# Designing a helical minibinder against a TfoX N-terminal domain protein

The target is a TfoX N-terminal domain-containing protein from the bacterial family Microbacteriaceae. The sequence used here may represent a single domain of the full protein.

Target sequence: MVSSVAATESYENLAVLMRDEEGVAVTGDGLTVHGTVFAFLDGDDLVVELPAARGADLQERGIARAHAAEGSPARDWVRVDDQQLWPELAGEAHTFVGEPAVGGDS

The binding site is mostly helical and mixes nonpolar side chains with polar and acidic ones. The design facing it is a minibinder of 84 residues.

Starting binder sequence: SEEEKRRENLEKLKELKEKLDEIAKEIKEKGGPDEEAVKREARRLIREYLPYLNMFMLALLAYKYRKYSAIYEAVLEIMEEVQQ

Structure prediction before any mutation:
Amino acid sequence: MVSSVAATESYENLAVLMRDEEGVAVTGDGLTVHGTVFAFLDGDDLVVELPAARGADLQERGIARAHAAEGSPARDWVRVDDQQLWPELAGEAHTFVGEPAVGGDS
Amino acid sequence: SEEEKRRENLEKLKELKEKLDEIAKEIKEKGGPDEEAVKREARRLIREYLPYLNMFMLALLAYKYRKYSAIYEAVLEIMEEVQQ
Repeated sequence: MVSSVAATESYENLAVLMRDEEGVAVTGDGLTVHGTVFAFLDGDDLVVELPAARGADLQERGIARAHAAEGSPARDWVRVDDQQLWPELAGEAHTFVGEPAVGGDS
Repeated sequence: SEEEKRRENLEKLKELKEKLDEIAKEIKEKGGPDEEAVKREARRLIREYLPYLNMFMLALLAYKYRKYSAIYEAVLEIMEEVQQ
């Protein structure tokens, strides 16, 4: 999908601040934490990976929409077009994707 | 051009971020100085850059500095003033 100038600008601003966060790199595939993508721009939407319950809640409230990623289920990825929510949701995705496994794996 | 203005605004956001980072560093090193003085300094600084900022950039700054109460409150107060 082609991104608008406004969405591209907002995403670039988001990337400037997010790259200071722990483990973050800005790549052609999106914002990564320790090499794993947690957010990217698609069209006018920020696409973020969140805990399933959080994503479902946002969708139920009409705040986000499901993201149908090629070759994978969309339930862990949601689309957000309200730019006012991008900083918080990108931050939540950064924490979720970048959080090391605790208790369950050790 | 619109692209030149975009680049200038982005550059100014980076400059402001660097200056706010210096304030945050002082807070960490000194263990919580006078919060009202810090908030006033942050507000003055943000106002200096305001012609280059939009509401989204202010929201980004609020999120980034959310754990530094004086800076966070300064950003929120500026956001409220801009909306008036």

Two stretches of the target form the site. One runs from Val5 through Asn13, Val16 and Leu17 to a loop carrying Asp20 and Glu21. The other runs from Gln83 through Trp86 and Pro87 to Glu92. Helix 1 of the binder lies along the first stretch, while helix 3 touches both.

Each variant carries one substitution and is compared with the baseline, the best design up to that point. All structures and effects are computed, and none has been confirmed by experiment.

## Helix 3 beside target Pro87 and Asp20

After Y63D, the binder is predicted to bind more loosely. Its Tyr63 rests against target Pro87, Glu88 and Gly91, whereas aspartate makes no consistent contact. The short side chain probably cannot cover the surface that the ring does, and its negative charge is a poor match for Glu88. Tyrosine stays.

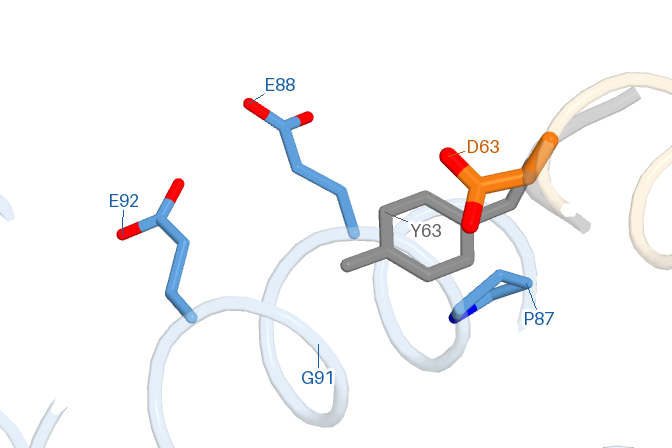
Y63D is shown with target Pro87, Glu88, Gly91 and Glu92, with the old side chain in gray, the new one in orange and target residues in blue. In every panel, a dashed line is a polar contact in that particular model; a bond that most other predictions lack is treated as absent in the text.

The A59I variant's predicted affinity is higher than that of the baseline. Binder Ala59 only grazes target Gln84 and Pro87, while the larger isoleucine settles against Gln84. Although glutamine has a polar tip, its methylene groups offer a surface for nonpolar contact. The added packing seems to outweigh the loss of a salt bridge elsewhere, between binder Arg6 and target Glu12. A59I joins the baseline.

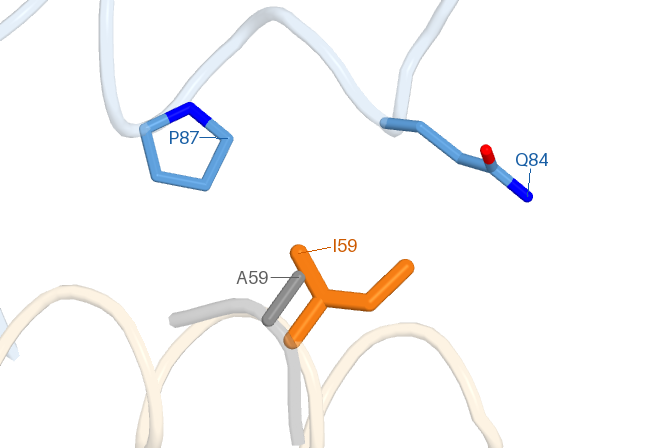
A59I is shown with target Gln84 and Pro87.

K64S makes the design bind much worse in the prediction. Binder Lys64 does two jobs, lying against target Leu17 and forming a salt bridge with Asp20. Lysine suits such a boundary because it carries a positive charge at the end of a hydrocarbon chain. Serine loses the bridge and scarcely reaches Leu17, which plausibly explains the drop. Lysine is retained.

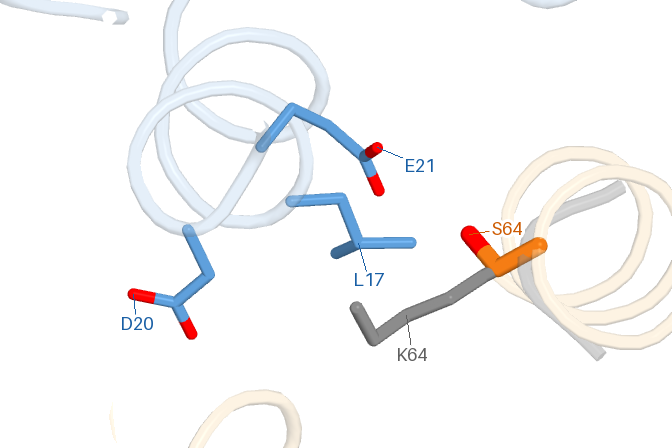
K64S is shown with target Leu17, Asp20 and Glu21.

## The surface around target Asn13

With L10F, the binder is expected to bind far more loosely. Leucine and phenylalanine at this helix 1 position both touch target Asn13 and Val16, so the differences lie elsewhere. Binder Ile59 gains contact with target Pro87, but binder Lys17 and Phe56 lose their packing against target Asp20 and Asn13, respectively. The bulkier ring may shift the two surfaces out of alignment. Leu10 stays.

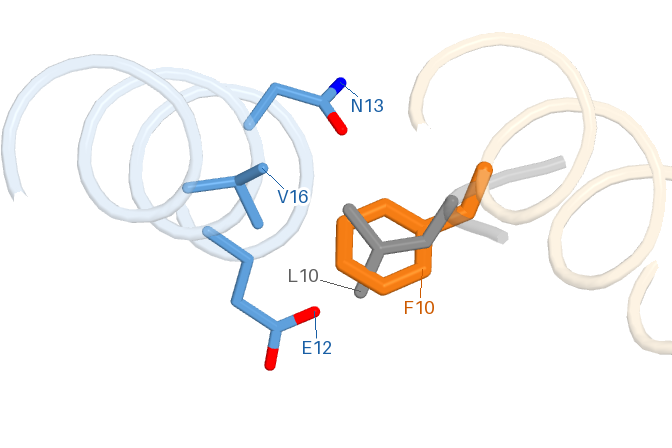
L10F is shown with target Glu12, Asn13 and Val16.

The computed affinity of the L60I variant is far below the baseline's. Binder Leu60, on helix 3, meets target Asn13, Leu14 and Pro87. Isoleucine keeps these neighbors and adds Leu17, so the contacts alone do not explain the decline. Isoleucine branches at the β-carbon, next to the backbone, and bulk there may be awkward where helices approach closely. The substitution is dropped.

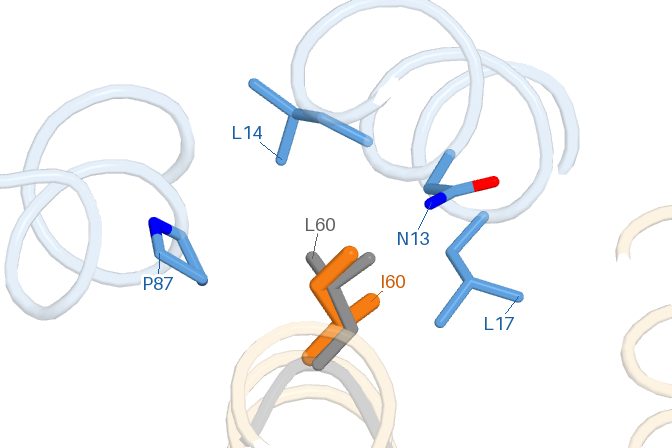
L60I is shown with target Asn13, Leu14, Leu17 and Pro87.

F56Y makes modelled binding much worse. Binder Phe56 spans both stretches of the site, touching target Ser10, Asn13, Gln83, Trp86 and Pro87. Tyrosine preserves these contacts and adds a hydrogen bond to the Ser10 backbone. In addition, binder Arg6 regains its bridge to target Glu12, and binder Ile59 reaches target Pro87. These apparent gains do not account for the outcome. One possibility is that stripping water from the hydroxyl costs more than its new bond repays. Phenylalanine remains.

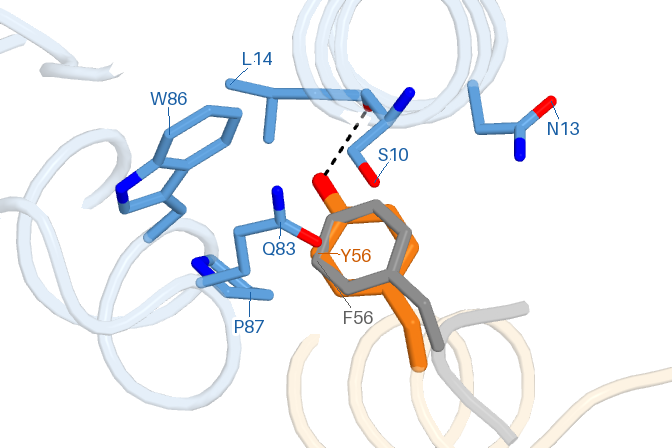
F56Y is shown with target Ser10, Asn13, Leu14, Gln83, Trp86 and Pro87.

## Helix 1 over target Val16

After L10A, the binder is predicted to hold the target more loosely. Alanine gives up leucine's contact with target Val16 and only brushes Asn13, and binder Lys14 also loses touch with Val16. Taken with L10F, this suggests that position 10 needs enough bulk to reach the target but has little room for a ring. The baseline keeps leucine.

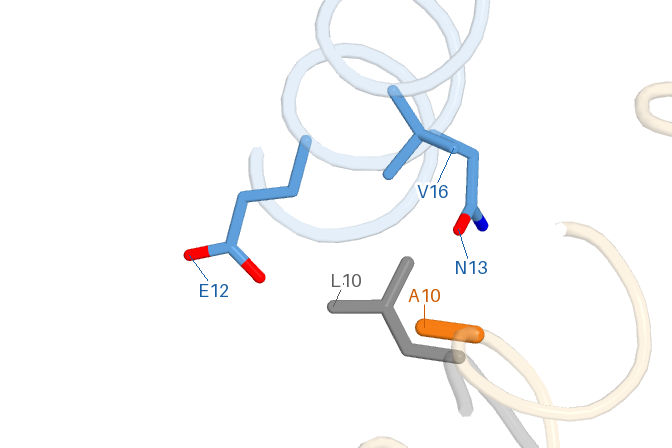
L10A is shown with target Glu12, Asn13 and Val16.

The K14M variant's expected affinity is about the same as the baseline's. Methionine lies against target Val16 just as binder Lys14 does. Both side chains are long, flexible and unbranched, so the result suggests that the lysine charge matters little here. With no clear gain, K14M is not carried forward.

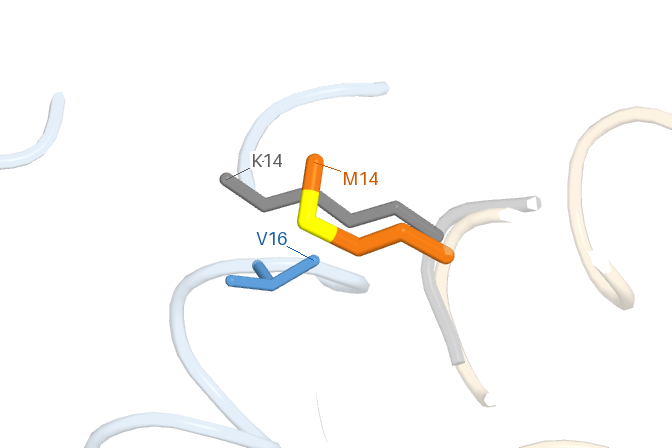
K14M is shown with target Val16.

K14I makes the design bind better in the prediction. Target Val16 remains the partner of position 14, and on helix 3 binder Ile59 gains contact with target Pro87. Since methionine brings no benefit, simply becoming nonpolar is unlikely to be the whole reason. The compact, less flexible isoleucine may fit the valine more closely. K14I joins A59I in the baseline.

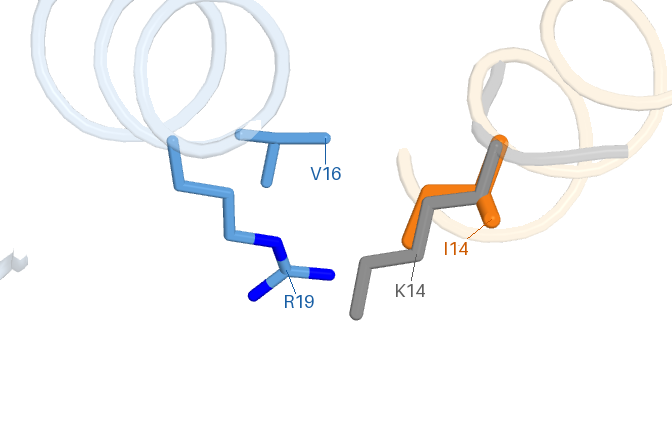
K14I is shown with target Val16 and Arg19.

## The binding face of helix 3

After Y63R, the binder is expected to bind about as before. Arginine keeps tyrosine's contacts with target Pro87 and Glu88 but loses Gly91. In exchange, it forms a salt bridge with Glu88 and a hydrogen bond to the Pro87 backbone. The trade appears even, suggesting that either a ring or a long cationic chain can serve where the short, acidic aspartate falls short. Tyr63 stays.

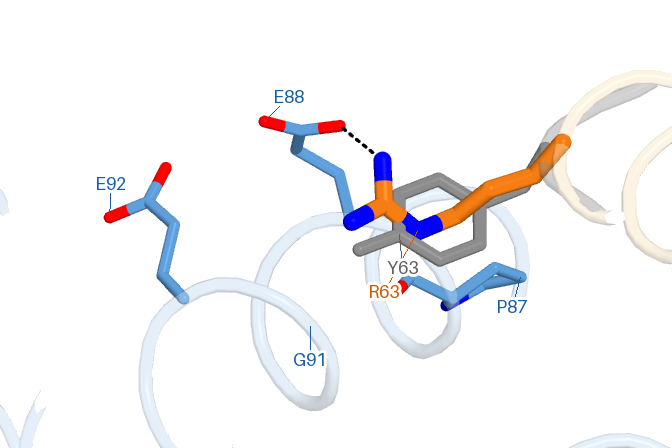
Y63R is shown with target Pro87, Glu88, Gly91 and Glu92.

Relative to the baseline, the M57Y variant has a much lower predicted affinity. Binder Met57 rests on target Asn13, and tyrosine adds a hydrogen bond to that same residue. Meanwhile, binder Leu13 loses its contact with target Leu17. The rigid ring may disturb neighboring hydrophobic packing that flexible methionine accommodates. Methionine is kept.

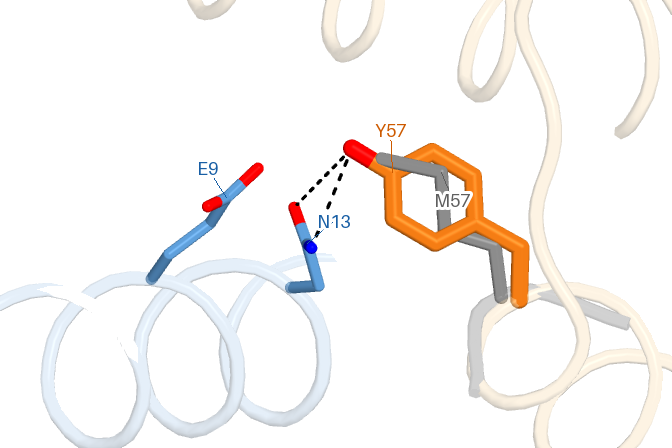
M57Y is shown with target Glu9 and Asn13.

K64W makes computed binding much worse. Tryptophan lies against target Leu17, Asp20 and Glu21, but it cannot replace lysine's salt bridge with Asp20. Binder Asp21 is no longer close to the like charge of target Asp20, yet any relief is evidently insufficient. A small neutral residue and a large one both fare badly at position 64, which points to the value of its positive charge. Lys64 stays.

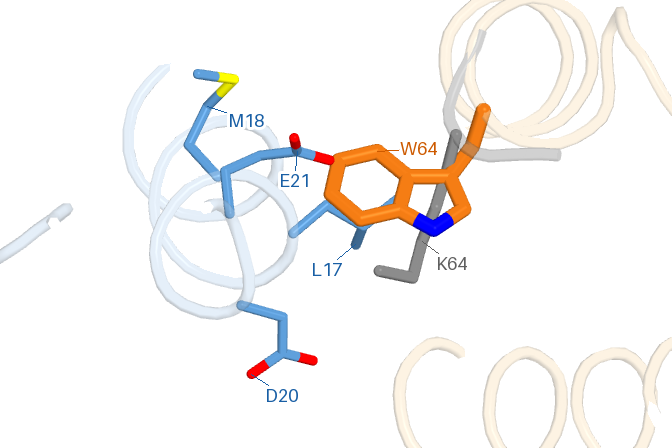
K64W is shown with target Leu17, Met18, Asp20 and Glu21.

After F56H, the binder is predicted to bind far more weakly. Histidine touches target Ser10 and Gln83 and hydrogen-bonds to the backbone of each, but it gives up phenylalanine's contacts with Asn13, Trp86 and Pro87. As with tyrosine, a more polar ring gains hydrogen bonding and still fares worse, so this pocket appears to prefer a nonpolar ring. Phe56 is retained.

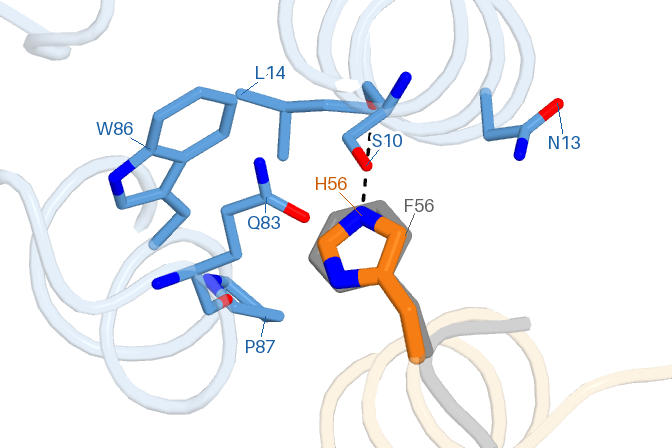
F56H is shown with target Ser10, Asn13, Leu14, Gln83, Trp86 and Pro87.

The L60I variant, now built on the baseline containing Ile14, again has a much lower modelled affinity. This time leucine and isoleucine touch the same target residues: Asn13, Leu14, Leu17 and Pro87. However, the salt bridge from binder Lys64 to target Asp20 disappears. This fits the idea that β-branching at position 60 disturbs the seating of helix 3. Isoleucine is again set aside.

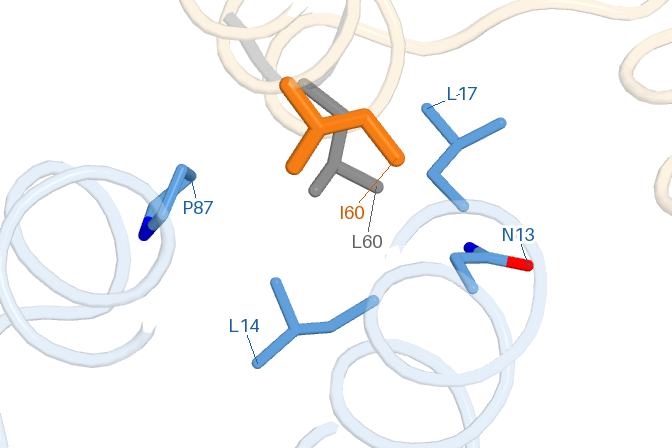
L60I in the Ile14 background is shown with target Asn13, Leu14, Leu17 and Pro87.

## Helix 1 from target Glu9 to Asp20

R6D makes the design bind worse in the prediction. In the current baseline, binder Arg6 lies against target Val5 and Glu9. Aspartate loses Val5 and brings a negative charge close to Glu9. Repulsion and shorter reach probably both contribute, and arginine remains.

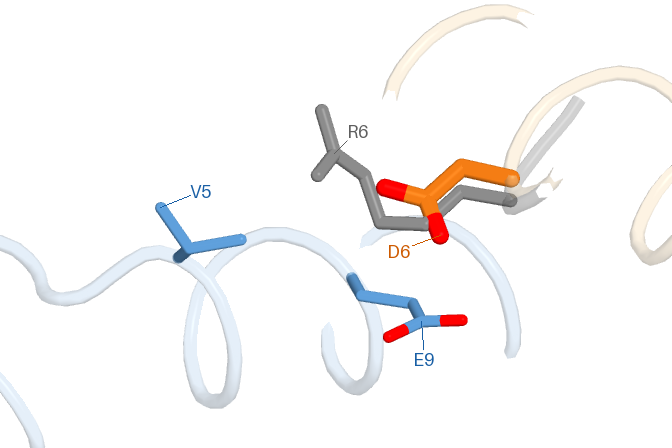
R6D is shown with target Val5 and Glu9.

With L13A, the binder is expected to bind much more loosely. Binder Leu13 fits against target Asn13 and Leu17, while alanine maintains no contact with the target. Trimming the side chain to a methyl group probably leaves a gap in the middle of the helix 1 interface. Leucine stays.

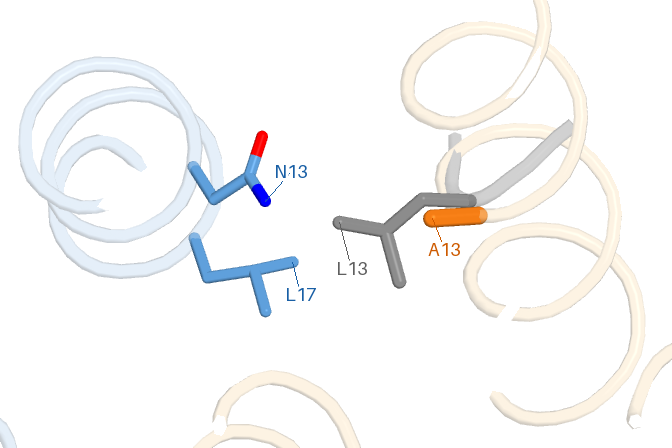
L13A is shown with target Asn13 and Leu17.

The K17R variant's computed affinity is far lower than the baseline's. Binder Lys17 touches target Leu17 and forms a salt bridge with Asp20. Arginine keeps that bridge and adds a hydrogen bond to the target's Val16 backbone, but it leaves Leu17. Binder Leu10 also loses target Asn13, and binder Lys64 loses its own bridge to Asp20. The broad guanidinium group may upset an arrangement in which both lysines share one carboxylate, so conserving charge need not conserve fit. Lys17 is kept.

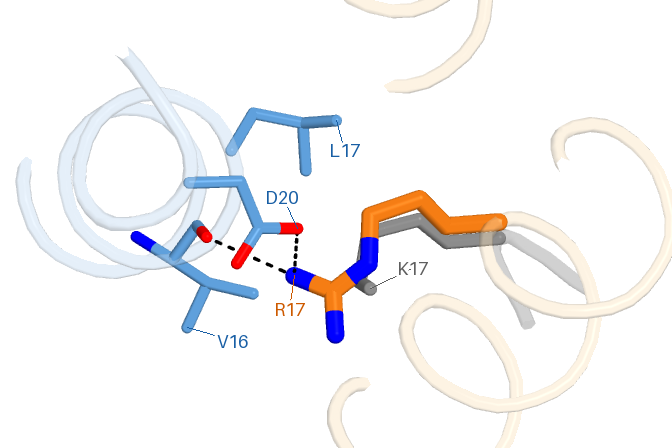
K17R is shown with target Val16, Leu17 and Asp20.

## The middle of helix 3 and target Leu17

After L60A, the binder is predicted to bind more tightly. Where leucine touches target Asn13, Leu14, Leu17 and Pro87, alanine retains only Pro87, but its neighbors gain. Binder Phe56 reaches target Leu14, binder Leu61 meets target Leu17, and binder Lys64 hydrogen-bonds to the Leu17 backbone.

A reasonable inference is that the small side chain lets helix 3 settle closer to the target, which isoleucine would not allow. Alanine also favors helix formation. A substitution must therefore be read through the whole interface as well as its own contacts. L60A joins the baseline.

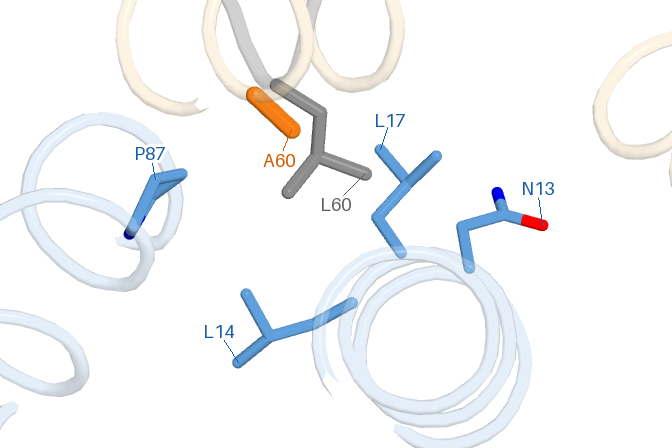
L60A is shown with target Asn13, Leu14, Leu17 and Pro87.

L61D makes predicted binding much worse. The contact between binder Leu61 and target Leu17 is lost, and the binder adopts a different placement in which Asp61 only skims target Gln84. Burying a carboxylate against leucine would be costly and may drive the rearrangement, although the changed placement makes a single cause hard to assign. Leu61 stays.

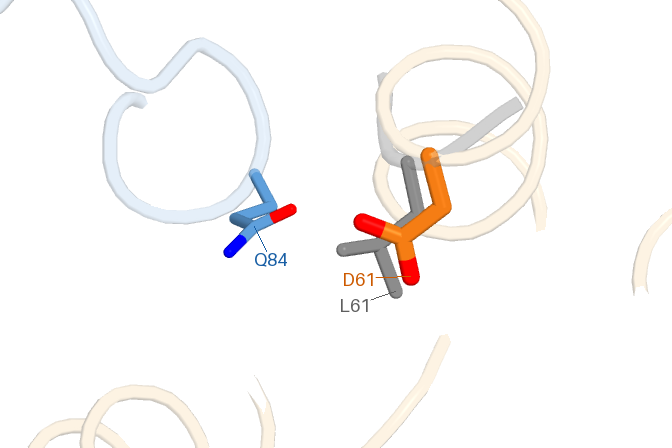
L61D is shown with target Gln84, with the old binder superimposed on the new placement.

## The assembled interface

The best design overall carries A59I, K14I and L60A. It is predicted to bind far better than the starting design, and its interface is modelled with confidence.

Final binder sequence: SEEEKRRENLEKLIELKEKLDEIAKEIKEKGGPDEEAVKREARRLIREYLPYLNMFMLIALAYKYRKYSAIYEAVLEIMEEVQQ

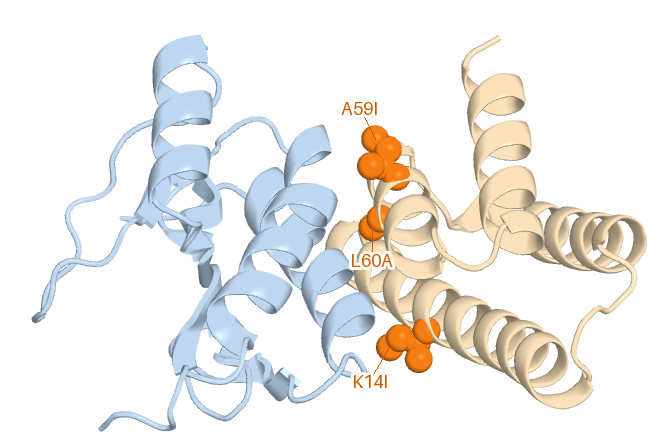
The whole final complex is shown with the target in pale blue, the binder in pale orange and the side chains that differ from the start as orange spheres.

## What the target asks of a binder

The predictions favor a nonpolar center with closely matched shapes. On binder helix 1, Leu10, Leu13 and Ile14 cover the target surface formed by Asn13, Val16 and Leu17. Medium-sized, branched aliphatic side chains suit this row. On helix 3, they favor Phe56 in the pocket between the target's two stretches, flexible Met57 beside target Asn13, Ile59 against target Gln84 and Leu61 against target Leu17. Binder position 60 does best with a small alanine, apparently because it lets the neighboring side chains engage.

At the acidic edges, the predictions favor positive charge on the binder. Lys17 and Lys64 each combine contact with target Leu17 and a salt bridge to Asp20, and in the final design Lys64 also pairs with target Glu21. Arginine suits binder position 6, while position 63 accepts tyrosine or arginine.

The same predictions argue against aspartate at binder positions 6, 61 and 63, alanine at 10 and 13, and isoleucine at 60. They also disfavor bulky rings at 10, 57 and 64, polar rings at 56, serine at 64 and arginine at 17. On this target, a new hydrogen bond is a poor guide to predicted affinity unless the nonpolar fit and the lysine salt bridges are preserved along with it.